Target, a UspA domain protein from Chloroflexota: MLPWRREEHPTGIDKFRGILVAIGDNPMDEAVVKFACWLTKGTKTPIYAVHVIEMPWTEPVDASPDEDVSIRADKVLERAQAIADSIGARIDLDLLQARTAGTAIVDEATARDCDLIVVGLPYKRKHGEYYMGTTIPYILEHAPMKVIVLRGTQS

Starting design, a 63-residue minibinder: MRRSRGRLAVFMYNKSRNRVYIIYDDPDGADGSEEARERIREALAEGPGSPSVSLEEFLDLDR

The site centers on the target strand running from K146 to G152, which pairs with the binder's first strand through backbone hydrogen bonds. On one side, the binder's first helix lies against target F35, W38 and L39. On the other, its second helix meets target P137 and L140.

All structures and binding outcomes here come from computation, with nothing measured at the bench. Each design is compared with the parent sequence, the best so far, and its mutations are carried forward only if it improves on that parent. Mutated positions always belong to the binder.

## Design 1: positions 40, 45 and 58

Changing I to L at position 40, A to V at position 45 and F to E at position 58 greatly decreases predicted affinity. In the parent, binder I40 rests against target F35, W38 and L39, A45 only grazes target G12, and F58 covers target L140 and V149. The mutant cannot be placed reliably, so its contacts are unknown. A charge facing those last two hydrophobic residues is a plausible cause.

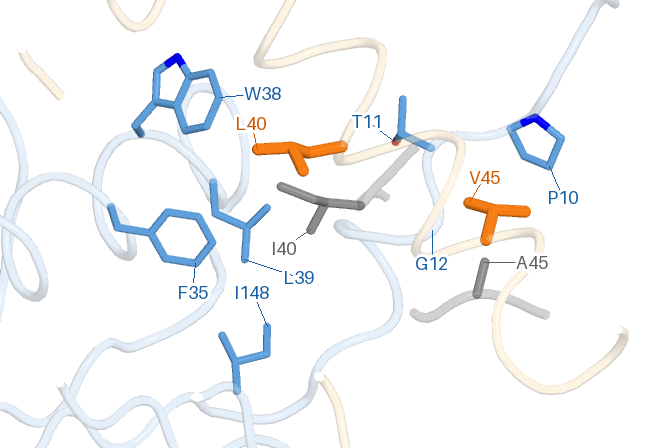
I to L at position 40 and A to V at position 45 near target G12, F35, W38 and L39, with old side chains gray, new ones orange and target residues blue. Only one of the repeated predictions is pictured each time, with dashes for its possible hydrogen bonds; the description keeps to bonds found in a majority of the models.

## Design 2: positions 15, 40 and 58

With K to Q at position 15, I to D at position 40 and F to I at position 58, the design badly underperforms in silico. No dependable binding arrangement emerges. Binder K15 had hydrogen-bonded to the backbone of target E141, but the other two mutations look more disruptive: aspartate brings charge to the hydrophobic patch around target F35, and isoleucine lacks the reach of phenylalanine.

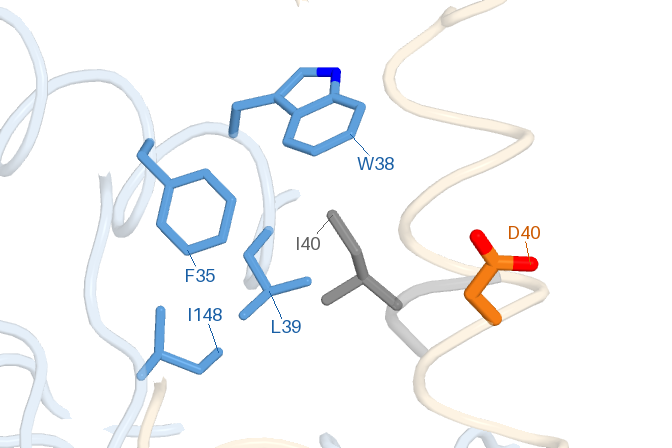
I to D at position 40, overlaid on the parent's pose beside target F35, W38, L39 and I148.

## Design 3: positions 10, 12 and 41

Predicted binding is essentially unchanged by V to I at position 10, M to F at position 12 and R to H at position 41. Binder I10 keeps target F35 and trades I148 for L150, while F12 keeps target I148 and adds K146. Binder H41 leaves target T11 and L39 for target K15, and binder L44 also loses L39. The strand appears to accept somewhat larger hydrophobic residues, although gains and losses may be cancelling.

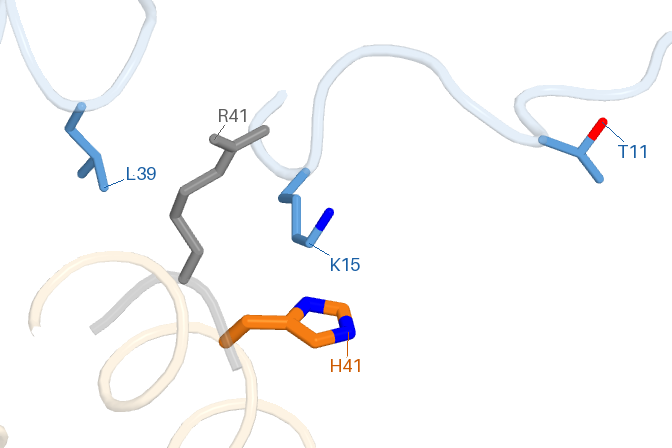
R to H at position 41, with target T11, K15 and L39.

## Design 4: positions 8, 37 and 58

The combination of L to K at position 8, R to N at position 37 and F to L at position 58 is computed to be highly unfavorable, and its placement is uncertain. Binder L8 had touched target L150, while R37 lay along target W38 and hydrogen-bonded to the backbone of target K41. Lysine is a poor hydrophobic substitute, asparagine is probably too short, and leucine offers less surface than F58. Any of these could matter.

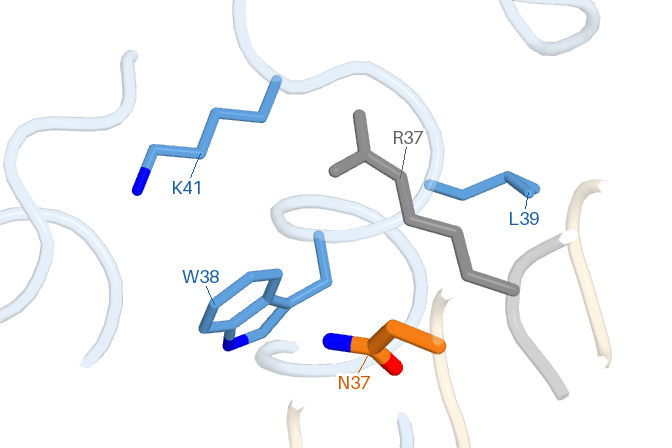
R to N at position 37, with target W38, L39 and K41.

## Design 5: positions 10, 15 and 59

A design carrying V to L at position 10, K to E at position 15 and L to V at position 59 is predicted to bind far worse. It has no trustworthy structure to inspect. Glutamate cannot donate the hydrogen bond that binder K15 made to the backbone of target E141, and may be repelled by that acidic residue. Valine could also fall short of target M132 and P137, which binder L59 reached.

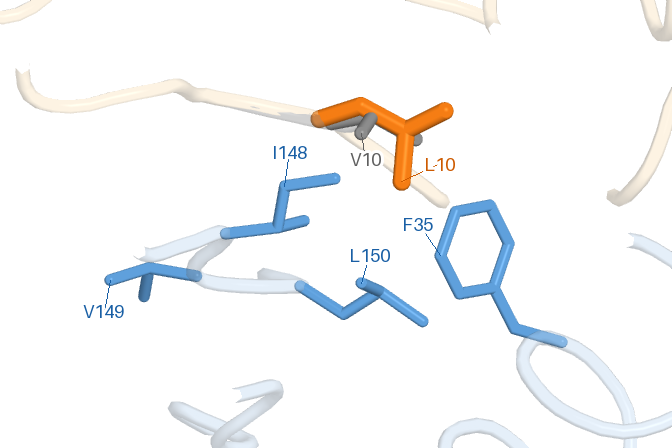
V to L at position 10, with target F35, I148, V149 and L150.

## Design 6: positions 12, 15 and 55

Predicted affinity drops steeply with M to W at position 12, K to E at position 15 and L to F at position 55. The complex is again poorly defined. Large rings may crowd the spots where binder M12 met target I148 and binder L55 met target L140. Glutamate at position 15 is shared with design 5, which makes it a suspect without isolating it.

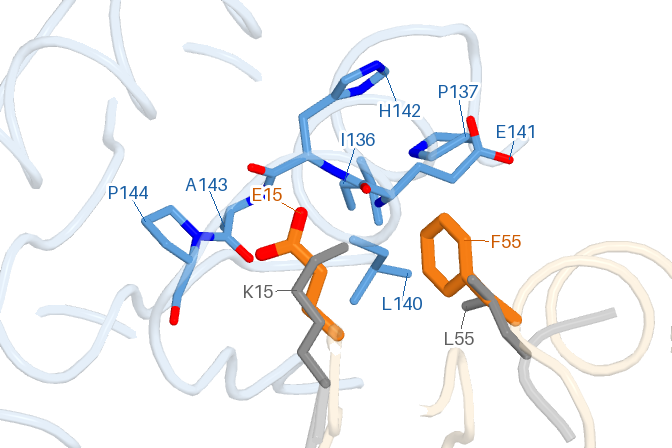
K to E at position 15 and L to F at position 55, superimposed on the parent's pose near target P137, L140, E141 and P144.

## Design 7: positions 12, 40 and 58

Mutating M to K at position 12, I to V at position 40 and F to Y at position 58 makes the design underperform severely in silico. With no credible pose, only the old contacts offer clues. Lysine puts a charge near target I148, valine shortens the side chain facing target F35, and tyrosine adds a hydroxyl by target L140 and V149. Each could weaken a hydrophobic contact.

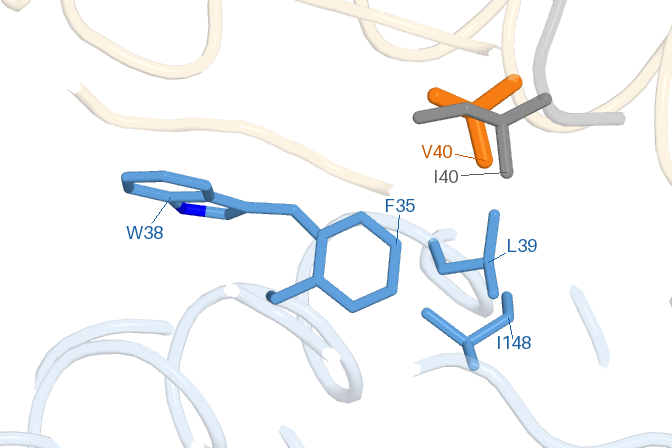
I to V at position 40, with target F35, W38, L39 and I148.

## Design 8: positions 45, 58 and 62

Together, A to S at position 45, F to S at position 58 and D to P at position 62 are computed to be very unfavorable. The binder finds no convincing position. Serine at 58 removes the ring that covered target L140 and V149, and proline cannot reproduce the salt bridge from binder D62 to target R151. Binder A45 made so little contact that it seems the least likely contributor.

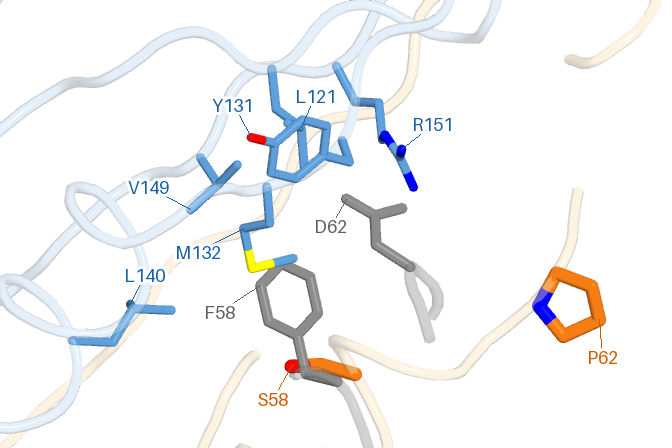
D to P at position 62 and F to S at position 58, laid over the parent's pose with target M132, L140, V149 and R151.

## Design 9: positions 10, 45 and 62

With V to L at position 10, A to R at position 45 and D to L at position 62, the design performs about like the parent in silico. Binder L10 keeps target F35 and I148 and adds L150, and R45 reaches target T11. Binder L62 gives up the salt bridge to target R151, keeps M132 and gains L121, while binder R7 loses target Y123. The salt bridge therefore looks replaceable here, and leucine at 10 is unlikely to explain design 5 alone.

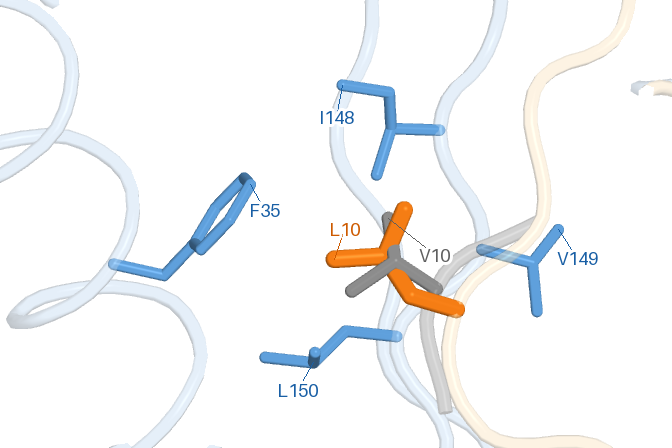
V to L at position 10, shown with target F35, I148, V149 and L150.

## Design 10: positions 58, 59 and 62

Predicted affinity decreases with F to I at position 58, L to V at position 59 and D to Q at position 62, and the binding mode becomes uncertain. The first two shrink neighboring side chains that covered target M132, P137, L140 and V149. Since design 9 manages without the salt bridge to target R151, lost hydrophobic coverage is the likelier explanation.

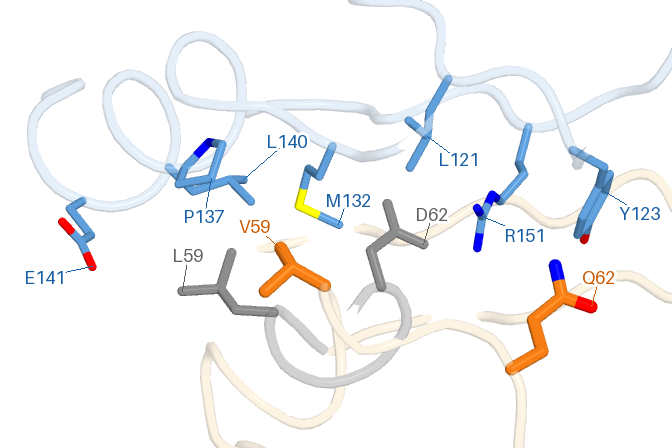
D to Q at position 62 and L to V at position 59, mapped onto the parent's pose near target M132, P137 and R151.

## Design 11: positions 7, 36 and 55

Introducing R to Q at position 7, A to Q at position 36 and L to K at position 55 leaves predicted affinity about level. Binder Q7 loses the contacts with target Y123 and the backbone bond to T153, and binder L8 loses target L150. In return, binder Q36 settles against target W38 and L59 gains target L140. Binder K55 suits its spot: its carbon chain still touches target L140 while its tip forms a salt bridge with E141.

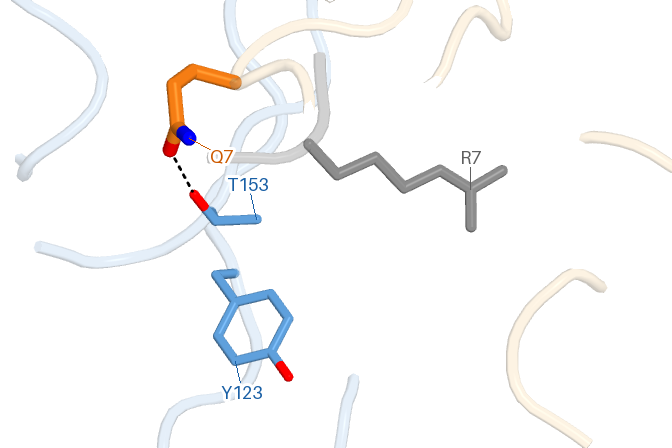
R to Q at position 7, with target Y123 and T153.

## Design 12: positions 4, 6 and 58

The design with S to I at position 4, G to S at position 6 and F to V at position 58 is predicted to bind worse, with no well-defined complex. Binder S4 had no lasting contact and G6 only brushed target T153. That points most strongly to the loss of F58 against target L140 and V149, although an effect on the binder's loop cannot be excluded.

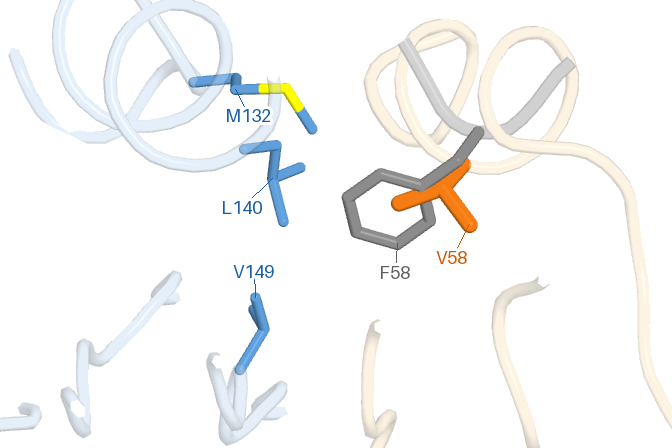
F to V at position 58, with target M132, L140 and V149.

## Design 13: positions 11, 31 and 32

Changing F to Y at position 11, D to Y at position 31 and G to P at position 32 greatly increases predicted affinity, and this design becomes the parent sequence. Like F11, binder Y11 pairs with the backbone of target V149 and lies against R151. Positions 31 and 32 previously made no stable contact, but Y31 now skims target A31 and P32 sits against target W38. Binder R7 loses its backbone bond to target T153. Proline may both cover the tryptophan and stiffen the loop, though the three mutations are not separated.

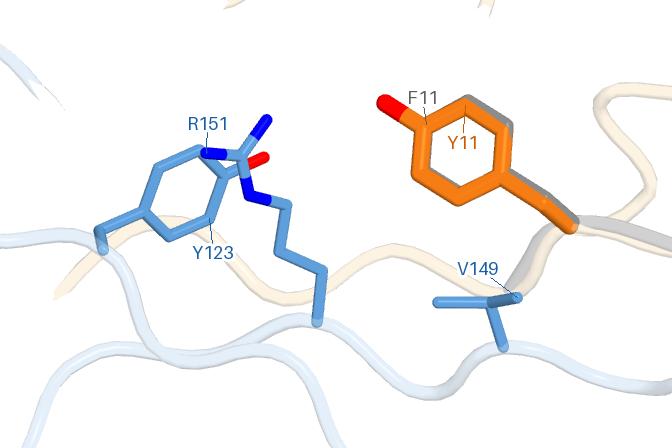
F to Y at position 11, with target Y123, V149 and R151.

## Design 14: positions 32, 44 and 62

Against the new parent, P to G at position 32, L to K at position 44 and D to S at position 62 are predicted to weaken binding sharply. Binder G32 makes a backbone hydrogen bond to target W38 in place of proline's packing. Binder K44 abandons target L39, L116, I148 and K146 for F16, plausibly because its charge suits that hydrophobic pocket poorly. Binder S62 loses target Y130 and reduces the R151 salt bridge to a hydrogen bond. Elsewhere, binder V10 loses target I148 and R41 loses target L39.

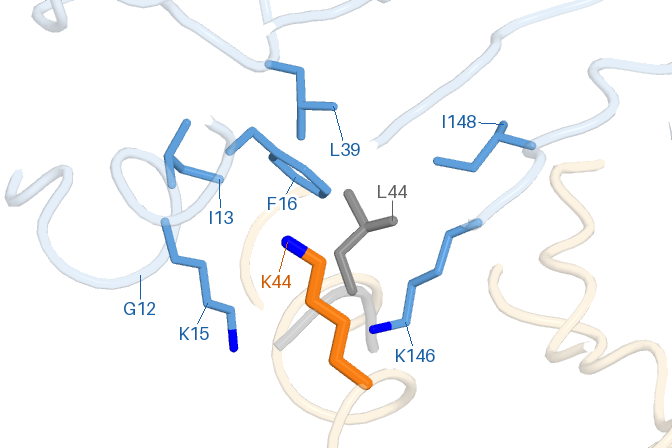
L to K at position 44, with target F16, L39, K146 and I148.

## Design 15: positions 15, 36 and 41

With K to P at position 15, A to G at position 36 and R to L at position 41, the design outperforms the parent in silico and replaces it. Binder P15 exchanges the hydrogen bond to target E141 for packing against P144, M145 and K146. Binder L41 keeps target I13 and L39, hydrophobic partners that suit leucine, but loses arginine's hydrogen bonds. Position 36 stays out of steady contact.

Elsewhere, binder E34 gains a salt bridge with target K41, Y13 packs against target V147, and R37 bonds to the backbone of target L39. Binder L44 and A45 lose target L39 and T11, respectively. The benefit belongs to the set, but the original bond from position 15 is evidently dispensable.

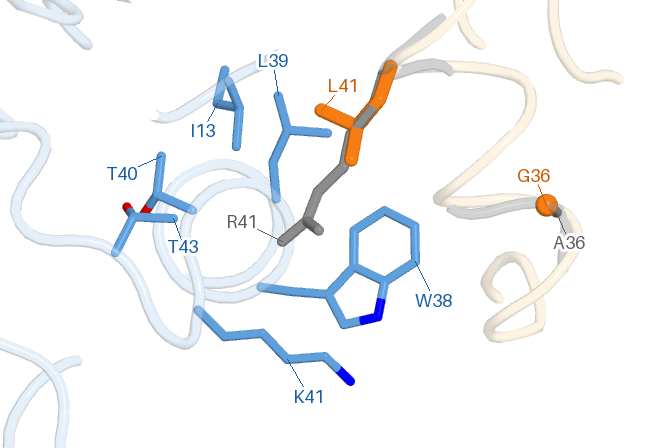
R to L at position 41 and A to G at position 36, with target I13, W38, L39 and K41.

## Design 16: positions 9, 14 and 40

The mutations A to T at position 9, N to D at position 14 and I to V at position 40 are computed to be unfavorable. Binder T9 retains the backbone bond to target R151, and D14, like N14, hardly meets target K146. Binder V40 keeps target F35 but swaps W38 for L39. The bonds from binder R7 to target Y123 and binder E34 to target K41 disappear. Reduced coverage of W38 may contribute, though the contacts identify no single cause.

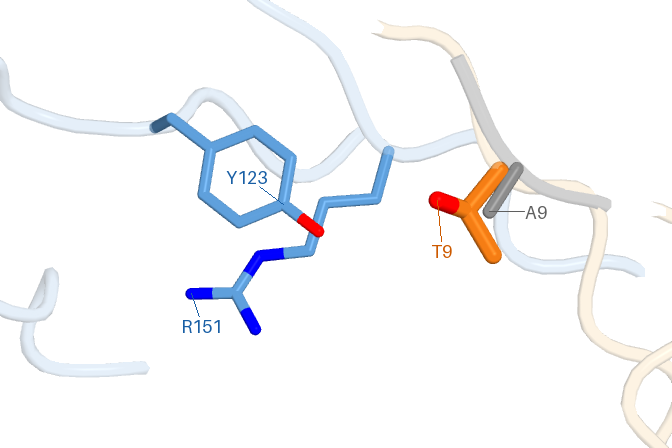
A to T at position 9, with target Y123 and R151.

## Design 17: positions 8, 29 and 36

Predicted affinity falls markedly with L to P at position 8, G to K at position 29 and G to Q at position 36. Binder P8 loses leucine's contact with target L150 and instead makes a backbone hydrogen bond to Y123. Binder K29 remains without a steady partner, and Q36 only brushes target W38. Binder R7 loses its bond to target Y123, M12 its contact with target K146, and E34 its salt bridge. Since glutamine at 36 is tolerated in design 11, proline distorting the start of the strand is the more plausible cause.

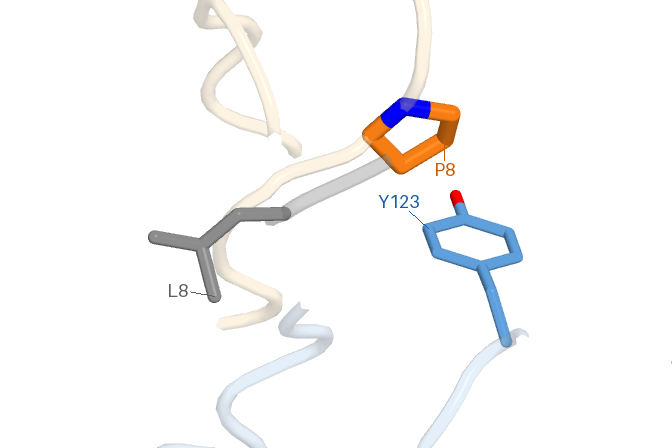
L to P at position 8 beside target Y123, with the parent overlaid on the new pose.

## The resulting complex

Design 15 is the best overall, combining its own mutations with those of design 13: MRRSRGRLAVYMYNPSRNRVYIIYDDPDGAYPSEEGRERILEALAEGPGSPSVSLEEFLDLDR

It is predicted to bind far better than the starting design, and its modelled interface is well defined.

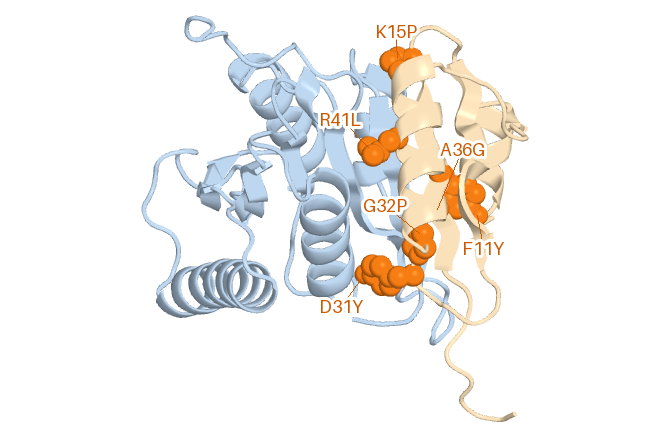
The whole final complex, with the target pale blue, the binder pale orange and side chains that differ from the start as orange spheres.

## What the target favors

The predictions favor a binder strand whose positions 9, 11 and 13 pair with target R151, V149 and V147. Hydrophobic side chains at 8, 10 and 12 cover target L150, F35 and I148, with some freedom of size at 10 and 12. Aromatic rings at 11 and 13 lie against target R151 and L140.

On the flanks, they favor phenylalanine at 58 against target L140 and V149: every design replacing it underperforms in silico, though always alongside other mutations. The best design also has leucine at 59 by target P137, isoleucine at 40 by F35 and W38, leucine at 41 by I13 and L39, and leucine at 44 by L116 and I148. Prolines at 15 and 32, against target P144 and W38, each arrive in a favorable set. Polar contacts from binder R7, E34, R37 and D62 edge the interface, and positions 7, 55 and 62 accept other chemistry.

The predictions argue against charge at 40, 44 or 58, smaller side chains at 40, 58 or 59, glutamate at 15, and proline at 8.